Substitutions in an antibody Fv directed at a bacterial cupin

The target is a bacterial cupin: MGKFVTMGVDGTEPETYGPDEGSVIAGAPRFRSWTLDEAEGGLSSGLWEATQGKWNFENAHWEYCRILSGVSVVTEEGGAAHLVRAGDSFVLRAGFRGTWEVIETTRKDYVIRT

The starting Fv, numbered sequentially along each chain, is: VH: QVQLQESGPGLVKPSETLSLTCTVSGFSDDYPNSHWVRQAPGKGLEWLGVIKYDGKTNYNTPFTSRLTISVDTSKNQFSLKLSSVTAADTAVYYCARESSLTMAHWGQGTLVTVSS VL: EIVLTQSPDFQSVTPKEKVTITCRASQSVGLSLHWYQQKPDQSPKLLIKHAELLESGIPSRFSGSGSGTDFTLTINSLEAEDAATYYCQQSNDYPYTFGQGTKLEIK

This is the structural model for those sequences.
């Protein structure tokens, strides 16, 4: 296998799921996730998509995010709200707790280190 | 697109129940929350309450004992009942449908007058 | 409950001027602050959602800014058709609340 890996969804079926039932604040958000590459040291990379809704979440791991499309608001518990849209990138540090609100269906690239 | 229309009596006697229906057409696939808002003549907007996709409600504090919001999904309607009305309940009543927690779609409004 | 206080209550303005309306929340609402326009005998119309997002079909002369407790609606180069009452509204906590309104008239 080659060492160059494209981050496309062609030929990869997504995992379809939703937030934990008790975590939903509004709407009925649905998630799709494509795990596209994995490497040593607990690294994982792929795409994630969520439909309109709002839920509580906690990131147990460090995560880099780049928004590809849509509009969301990510709010840290006890902290600021951040509007994110196509072209924006950010890091959720391990232990981040807060809410994710999808205003328009949001797709992101991610890199996670577990 | 989504269209909302309020209907119901324009005149209600004091101590009786104000009853309105909002008919929704032009559906979205989402699970939108549905709201009632009113505006007394010459006054500002007052949020009354919401019925959510799961059937649960939240009412504005002054109305918790008098207000009932309900939905009839088979008719694409949601309704308002406000009991024990007085002249202070005279207002234009609006129904509104939420998109992403924002009241993006509004009916035309209907004036309800409370008078003997 | 979260109280929204708008300023000014009323403003008489000349066409093509820049107009600024403010909304102050009694506690933080994050970005969950929205702006509506209401013309006489009409329903409210959503202009700005989530503090700064322009609703589809709204002219680009309208813009919003702010977060937390302090928010601003700006009309760059006012047009005669912008004569209306403007309301802010928060959706951070129930009950949802509106500001008292700001009426704009054309000189």

All structures, and all judgments of whether binding rises, falls or holds, are computed rather than measured.

Round 1 changes L to V at VL position 53, where the leucine in CDR-L2 rests against target L83 and I103. Swapped into the starting sequence, valine is predicted to impair binding severely. No reliable complex emerges, perhaps because the shorter side chain cannot reach this hydrophobic surface.

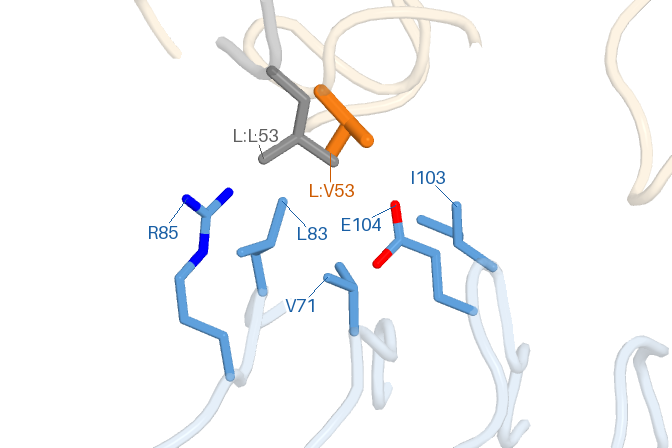
L to V at VL position 53 near target L83 and I103, with the old side chain gray, the new orange and target residues blue. Dashes in these pictures mark polar contacts in a single prediction; the description keeps to bonds found in a majority of the models.

Round 2 changes Y to G at VH position 31, P to A at VH position 32 and L to F at VL position 31. The tyrosine contacts target A28, the proline nothing consistently, and the leucine target V73, A81 and L83. In silico, these substitutions should raise affinity, and the variant becomes the parent sequence. Phenylalanine adds target H82, glycine grazes target G27 and alanine stays unengaged, while VH S100 loses target I103 and VL L53 loses target L83. The broader ring may cover the strands better, although its contribution is not isolated.

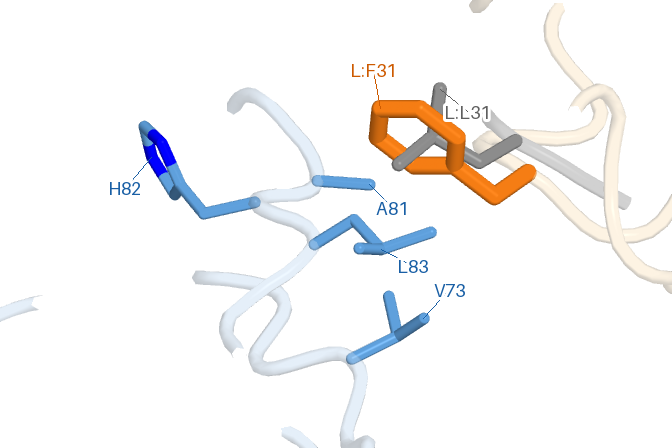
L to F at VL position 31, with target V73, A81, H82 and L83.

Round 3 changes, in VH, D to E at position 29, S to D at position 100 and A to M at position 104. Only the serine has a steady contact, hydrogen bonding through its backbone to target Q52. Predicted binding suffers. The new aspartate also bonds to Q52, glutamate brushes it and methionine finds no partner, so the contacts leave the decline unexplained.

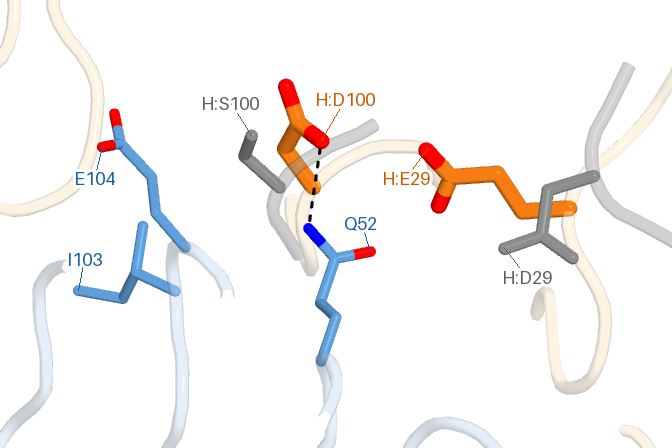
S to D at VH position 100 and D to E at VH position 29, near target Q52.

Round 4 changes S to A at VH position 100, S to R at VL position 32 and L to Y at VL position 53. The originals respectively bond to target Q52, skim E101 and lean on I103. The expected effect on affinity is strongly detrimental. No binding mode is resolved, possibly because arginine or tyrosine crowds the interface.

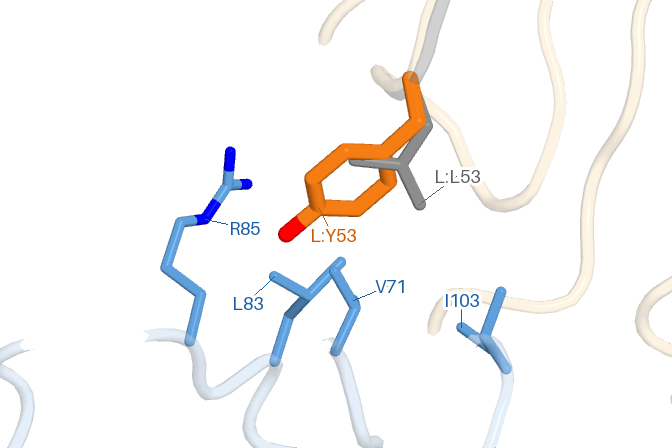
L to Y at VL position 53, overlaid on the earlier pose beside target L83 and I103.

Round 5 changes S to K at VH position 99 and L to H at VH position 101, both in CDR-H3. The serine grazes target Q52, and the leucine lies against target G53 and E101. In the parent sequence, the pair is predicted to weaken binding greatly. The Fv cannot be placed reliably, and histidine may be too polar for the leucine's site.

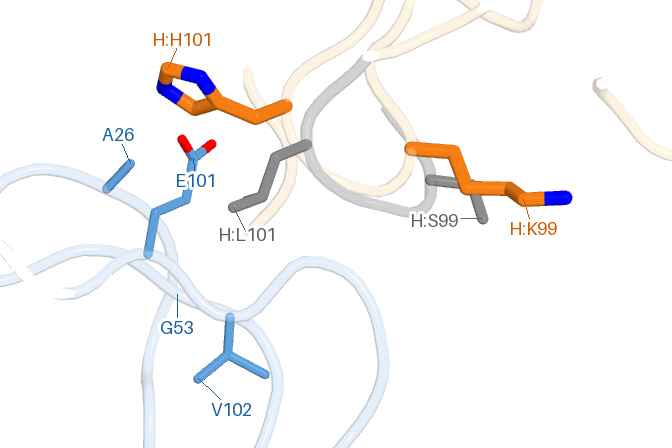
L to H at VH position 101 and S to K at VH position 99, near target G53 and E101.

Round 6 changes S to I at VH position 100, L to Q at VH position 101 and F to V at VL position 31. The VH residues meet target Q52, G53 and E101, and the ring covers target V73 and A81 to L83. By computation, affinity should fall sharply. No dependable complex forms, plausibly because two hydrophobic contacts weaken at once.

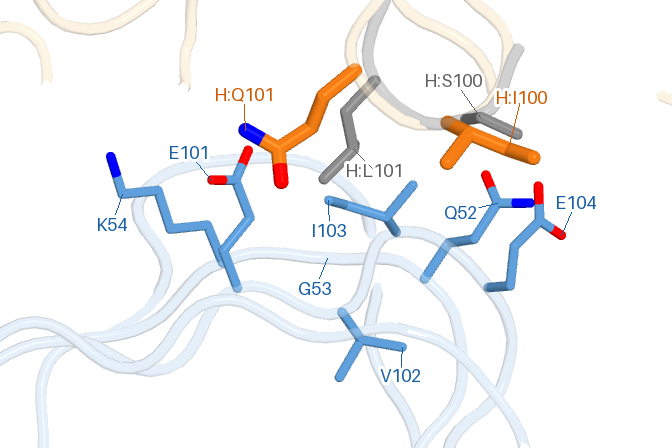
L to Q at VH position 101 and S to I at VH position 100, overlaid on the earlier pose near target Q52, G53 and E101.

Round 7 changes, in VL, F to N at position 31 and L to V at position 53, residues that cover the patch around target V73 and touch target I103, respectively. With this pair, modelled binding suffers badly. The docking is uncertain, probably because both substitutions withdraw nonpolar surface from the target's strands.

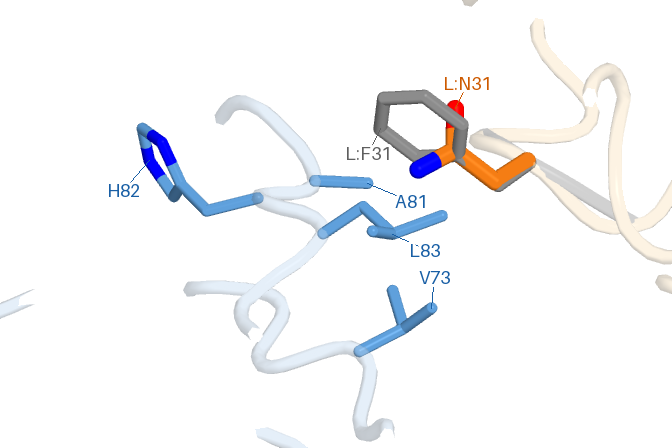
F to N at VL position 31, overlaid on the earlier pose with target V73, A81, H82 and L83.

Round 8 changes L to H at VL position 53, replacing a contact with target I103. The predicted effect is highly unfavorable. No trustworthy placement results, suggesting that a polar ring cannot stand in for leucine's aliphatic shape.

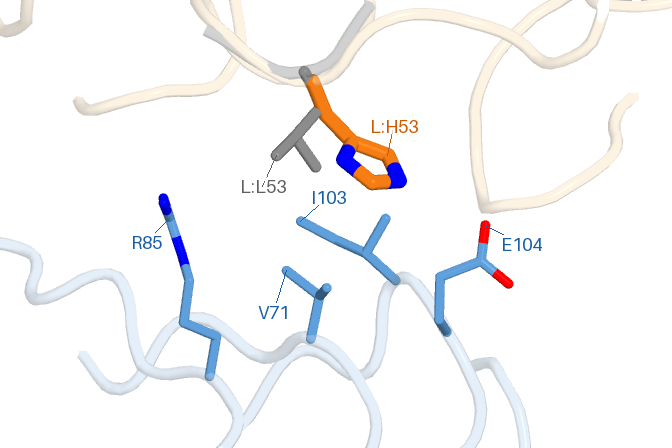
L to H at VL position 53, with target V71, R85 and I103.

Round 9 changes S to H at VL position 32, where the CDR-L1 serine just reaches target E101. Introduced into the parent sequence, histidine greatly impairs computed binding. Its contacts cannot be assigned, but the site may have room only for a small residue.

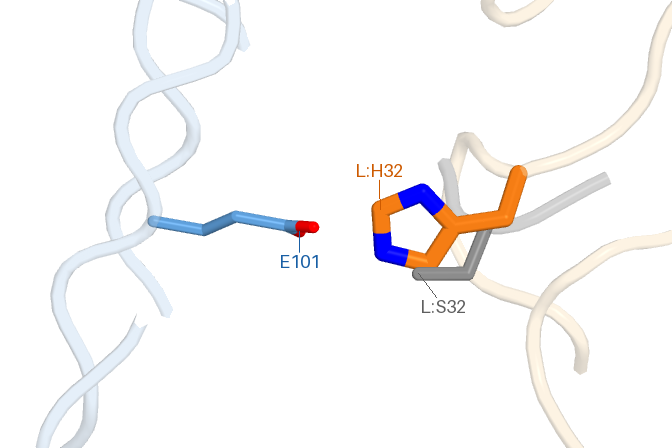
S to H at VL position 32, beside target E101.

Round 10 changes, in VH, N to P at position 33, D to N at position 54 and S to K at position 100. Only the serine engages steadily, at target Q52. In silico, affinity should drop steeply. Lysine keeps the backbone bond and adds packing and a salt bridge with target E104, while the other two stay unengaged. These contacts do not explain the loss, though proline might distort CDR-H1.

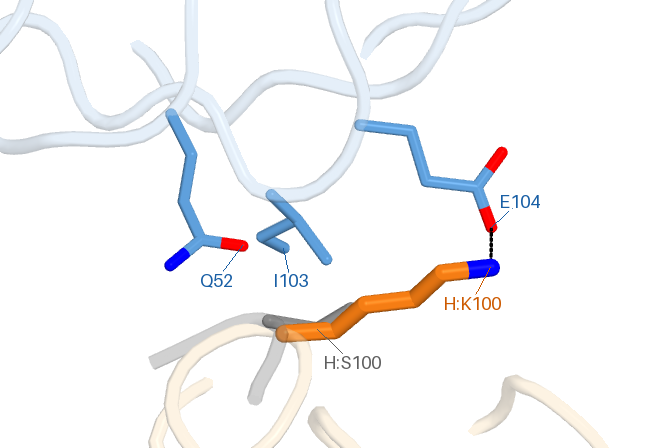
S to K at VH position 100, with target Q52, I103 and E104.

Round 11 changes S to D at VH position 100, F to L at VL position 31 and S to T at VL position 32. The originals respectively bond to target Q52, cover the V73 patch and brush E101. Here predicted binding suffers heavily, and no clear pose remains. Since the starting design docks with this leucine, aspartate or threonine may be the greater burden.

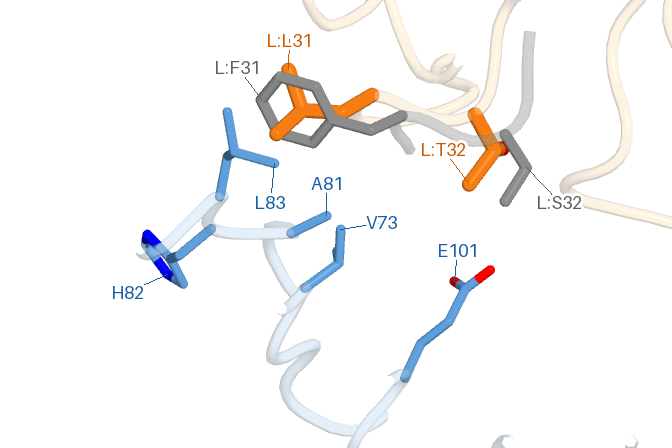
F to L at VL position 31 and S to T at VL position 32, near target V73, L83 and E101.

Round 12 changes G to I at VH position 31 and L to W at VH position 101. The glycine skims target G27, and the leucine contacts target G53 and E101. The expected effect is beneficial, and both substitutions enter the parent sequence. Isoleucine settles against G27, while tryptophan covers target Q52, G53 and I103 and hydrogen bonds to the V102 backbone. These gains apparently outweigh the contacts lost by VH Y53 with target A28 and by VL L53 with target I103.

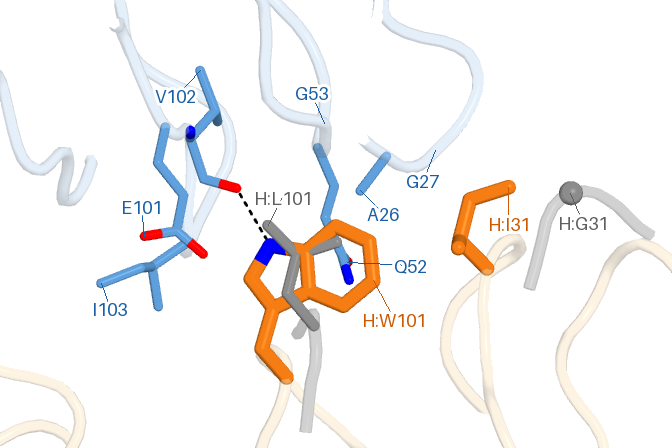
L to W at VH position 101 and G to I at VH position 31, near target G27, Q52 and V102.

Round 13 changes, in VL, G to D at position 30 and L to F at position 53. The glycine grazes target A81, and the leucine now rests on target V71 and R85. Swapped in together, they are predicted to damage binding severely. No convincing complex appears; the ring may be too bulky, or the charge unwelcome beside a nonpolar patch.

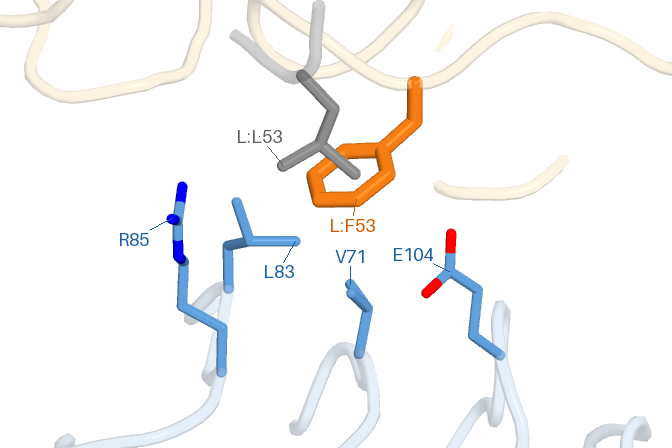
L to F at VL position 53, with target V71, L83 and R85.

Round 14 changes N to D at VH position 33, W to L at VH position 101 and N to E at VL position 92. Neither asparagine has a lasting contact, whereas tryptophan engages target Q52, G53, V102 and I103. By computation, affinity should rise, and all three are carried forward. The CDR-L3 glutamate forms a salt bridge with target K54, leucine returns to target G53 and E101, and aspartate remains unengaged. VH Y53 regains target A28, VL L53 trades target V71 for I103, and VL K49 loses a salt bridge to target E104. The new charge pair is a plausible but unisolated cause.

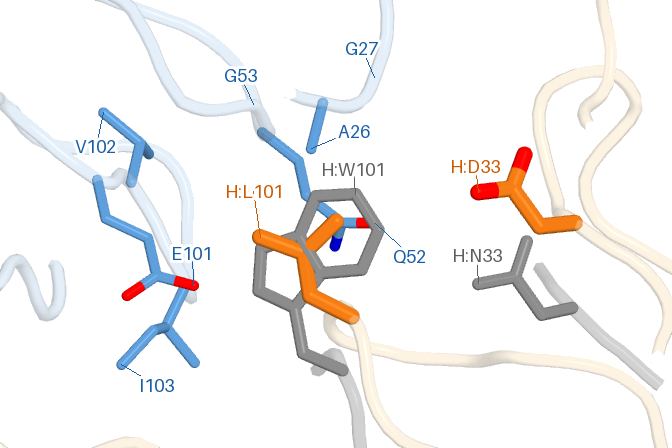
W to L at VH position 101 and N to D at VH position 33, near target G27, G53 and E101.

Round 15 changes, in VH, Y to L at position 53, S to G at position 100 and L to D at position 101. The tyrosine lies on target G27 and A28, the serine brushes Q52 and I103, and the leucine meets G53 and E101. With these three, modelled binding suffers greatly. The new leucine and glycine scarcely reach target G27 and Q52, and aspartate sits near target E101, suggesting repulsion on top of lost packing.

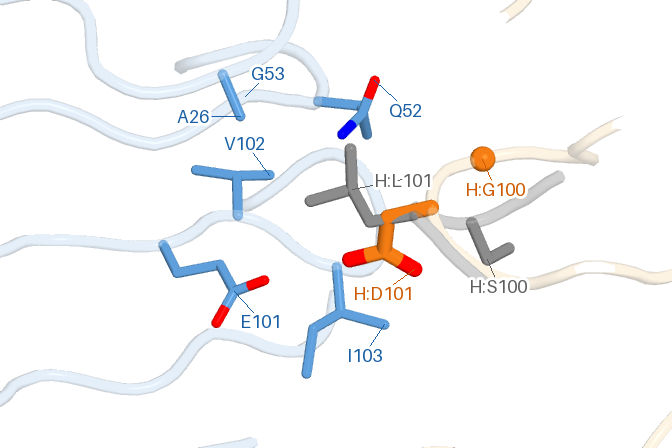
L to D at VH position 101 and S to G at VH position 100, near target Q52 and E101.

Round 16 changes K to N at VH position 52, Y to L at VH position 53 and F to W at VL position 31. The originals respectively skim target I25, contact G27 and A28, and cover the V73 patch. The computed effect is strongly detrimental. The pose is unresolved; tryptophan may overfill its site, or CDR-H2 may lose its hold on the target loop.

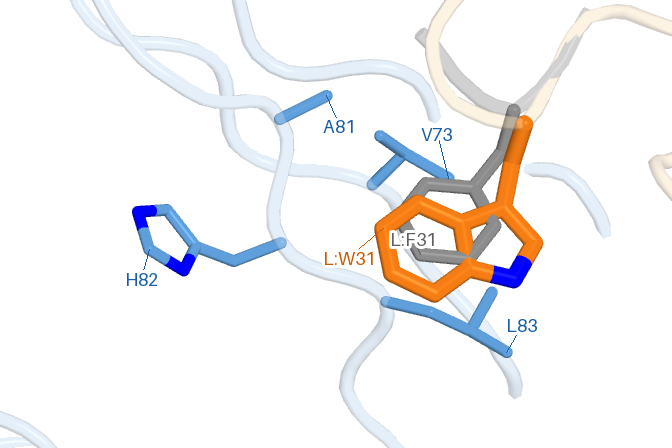
F to W at VL position 31, with target V73, A81, H82 and L83.

Round 17 changes E to F at VL position 52, where glutamate touches target L83 and forms a salt bridge with R85. Placed in the parent sequence, phenylalanine is predicted to impair binding. It lies against both residues but cannot pair charges, which likely accounts for the decline. VL F31 also loses target H82 and VL L53 loses target I103, although VH S100 gains a hydrogen bond to target Q52.

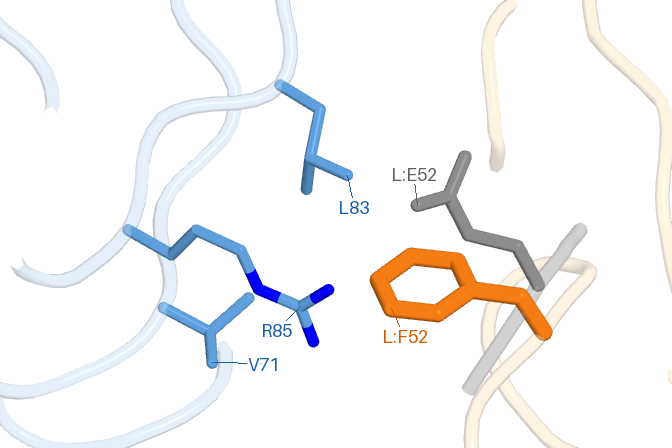
E to F at VL position 52, with target V71, L83 and R85.

Round 18 changes I to G at VH position 31, where isoleucine now only grazes target A28. In silico, this should raise affinity, and the substitution is kept. Glycine lightly touches target G27 and A28, and VH S100 gains packing against target I103. Removing a little-used side chain may let the VH loops sit closer.

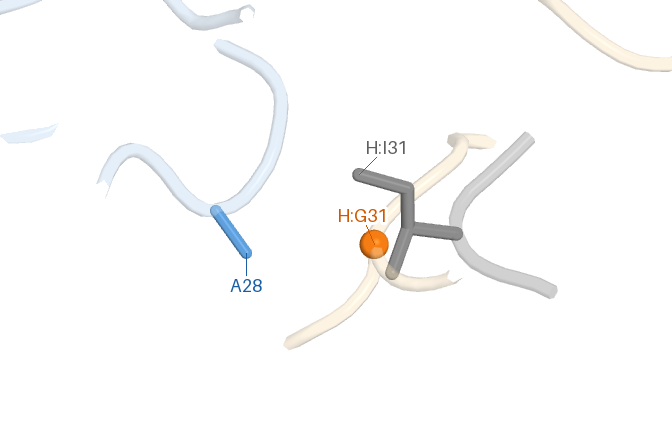
I to G at VH position 31, beside target A28.

The best design, predicted to bind far better than the start, carries G31, A32 and D33 in VH and F31 and E92 in VL: VH: QVQLQESGPGLVKPSETLSLTCTVSGFSDDGADSHWVRQAPGKGLEWLGVIKYDGKTNYNTPFTSRLTISVDTSKNQFSLKLSSVTAADTAVYYCARESSLTMAHWGQGTLVTVSS VL: EIVLTQSPDFQSVTPKEKVTITCRASQSVGFSLHWYQQKPDQSPKLLIKHAELLESGIPSRFSGSGSGTDFTLTINSLEAEDAATYYCQQSEDYPYTFGQGTKLEIK

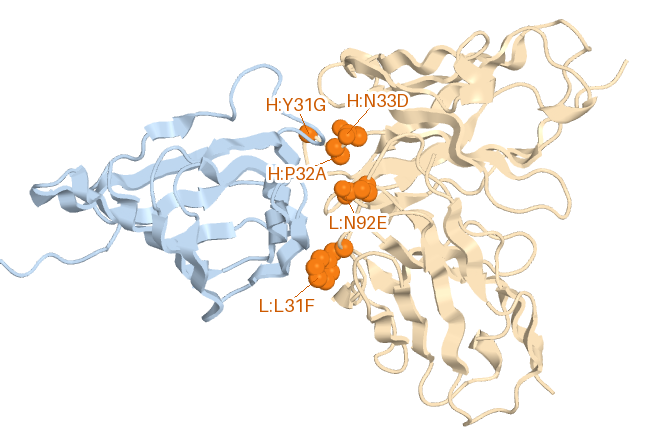
The whole final complex, with the target pale blue, the binder pale orange and side chains that differ from the start as orange spheres.

The predictions favor closely fitted packing on the target's strands, with VL F31 over target V73, A81, H82 and L83, and VL H50 and L53 on target I103. They also favor acidic partners for the nearby basic residues, pairing VL E52 with target R85 and VL E92 with target K54. In the confidently modelled final interface, VH L101 provides nonpolar contact with target A26, G53 and E101, and the small, polar VH S100 hydrogen bonds to target Q52 and I103. At the target loop, VH D33 bonds to the G27 backbone and the aromatic VH Y53 rests on A28, while glycine is preferred to isoleucine at VH position 31.

The clearest predicted liabilities, each tested alone, are valine or histidine at VL position 53, histidine at VL position 32 and phenylalanine in place of the charge at VL position 52. Combined substitutions argue more tentatively against aromatic residues at VL position 53, polar or acidic residues at VH position 101, and replacing VH S100, VH Y53 or VL F31.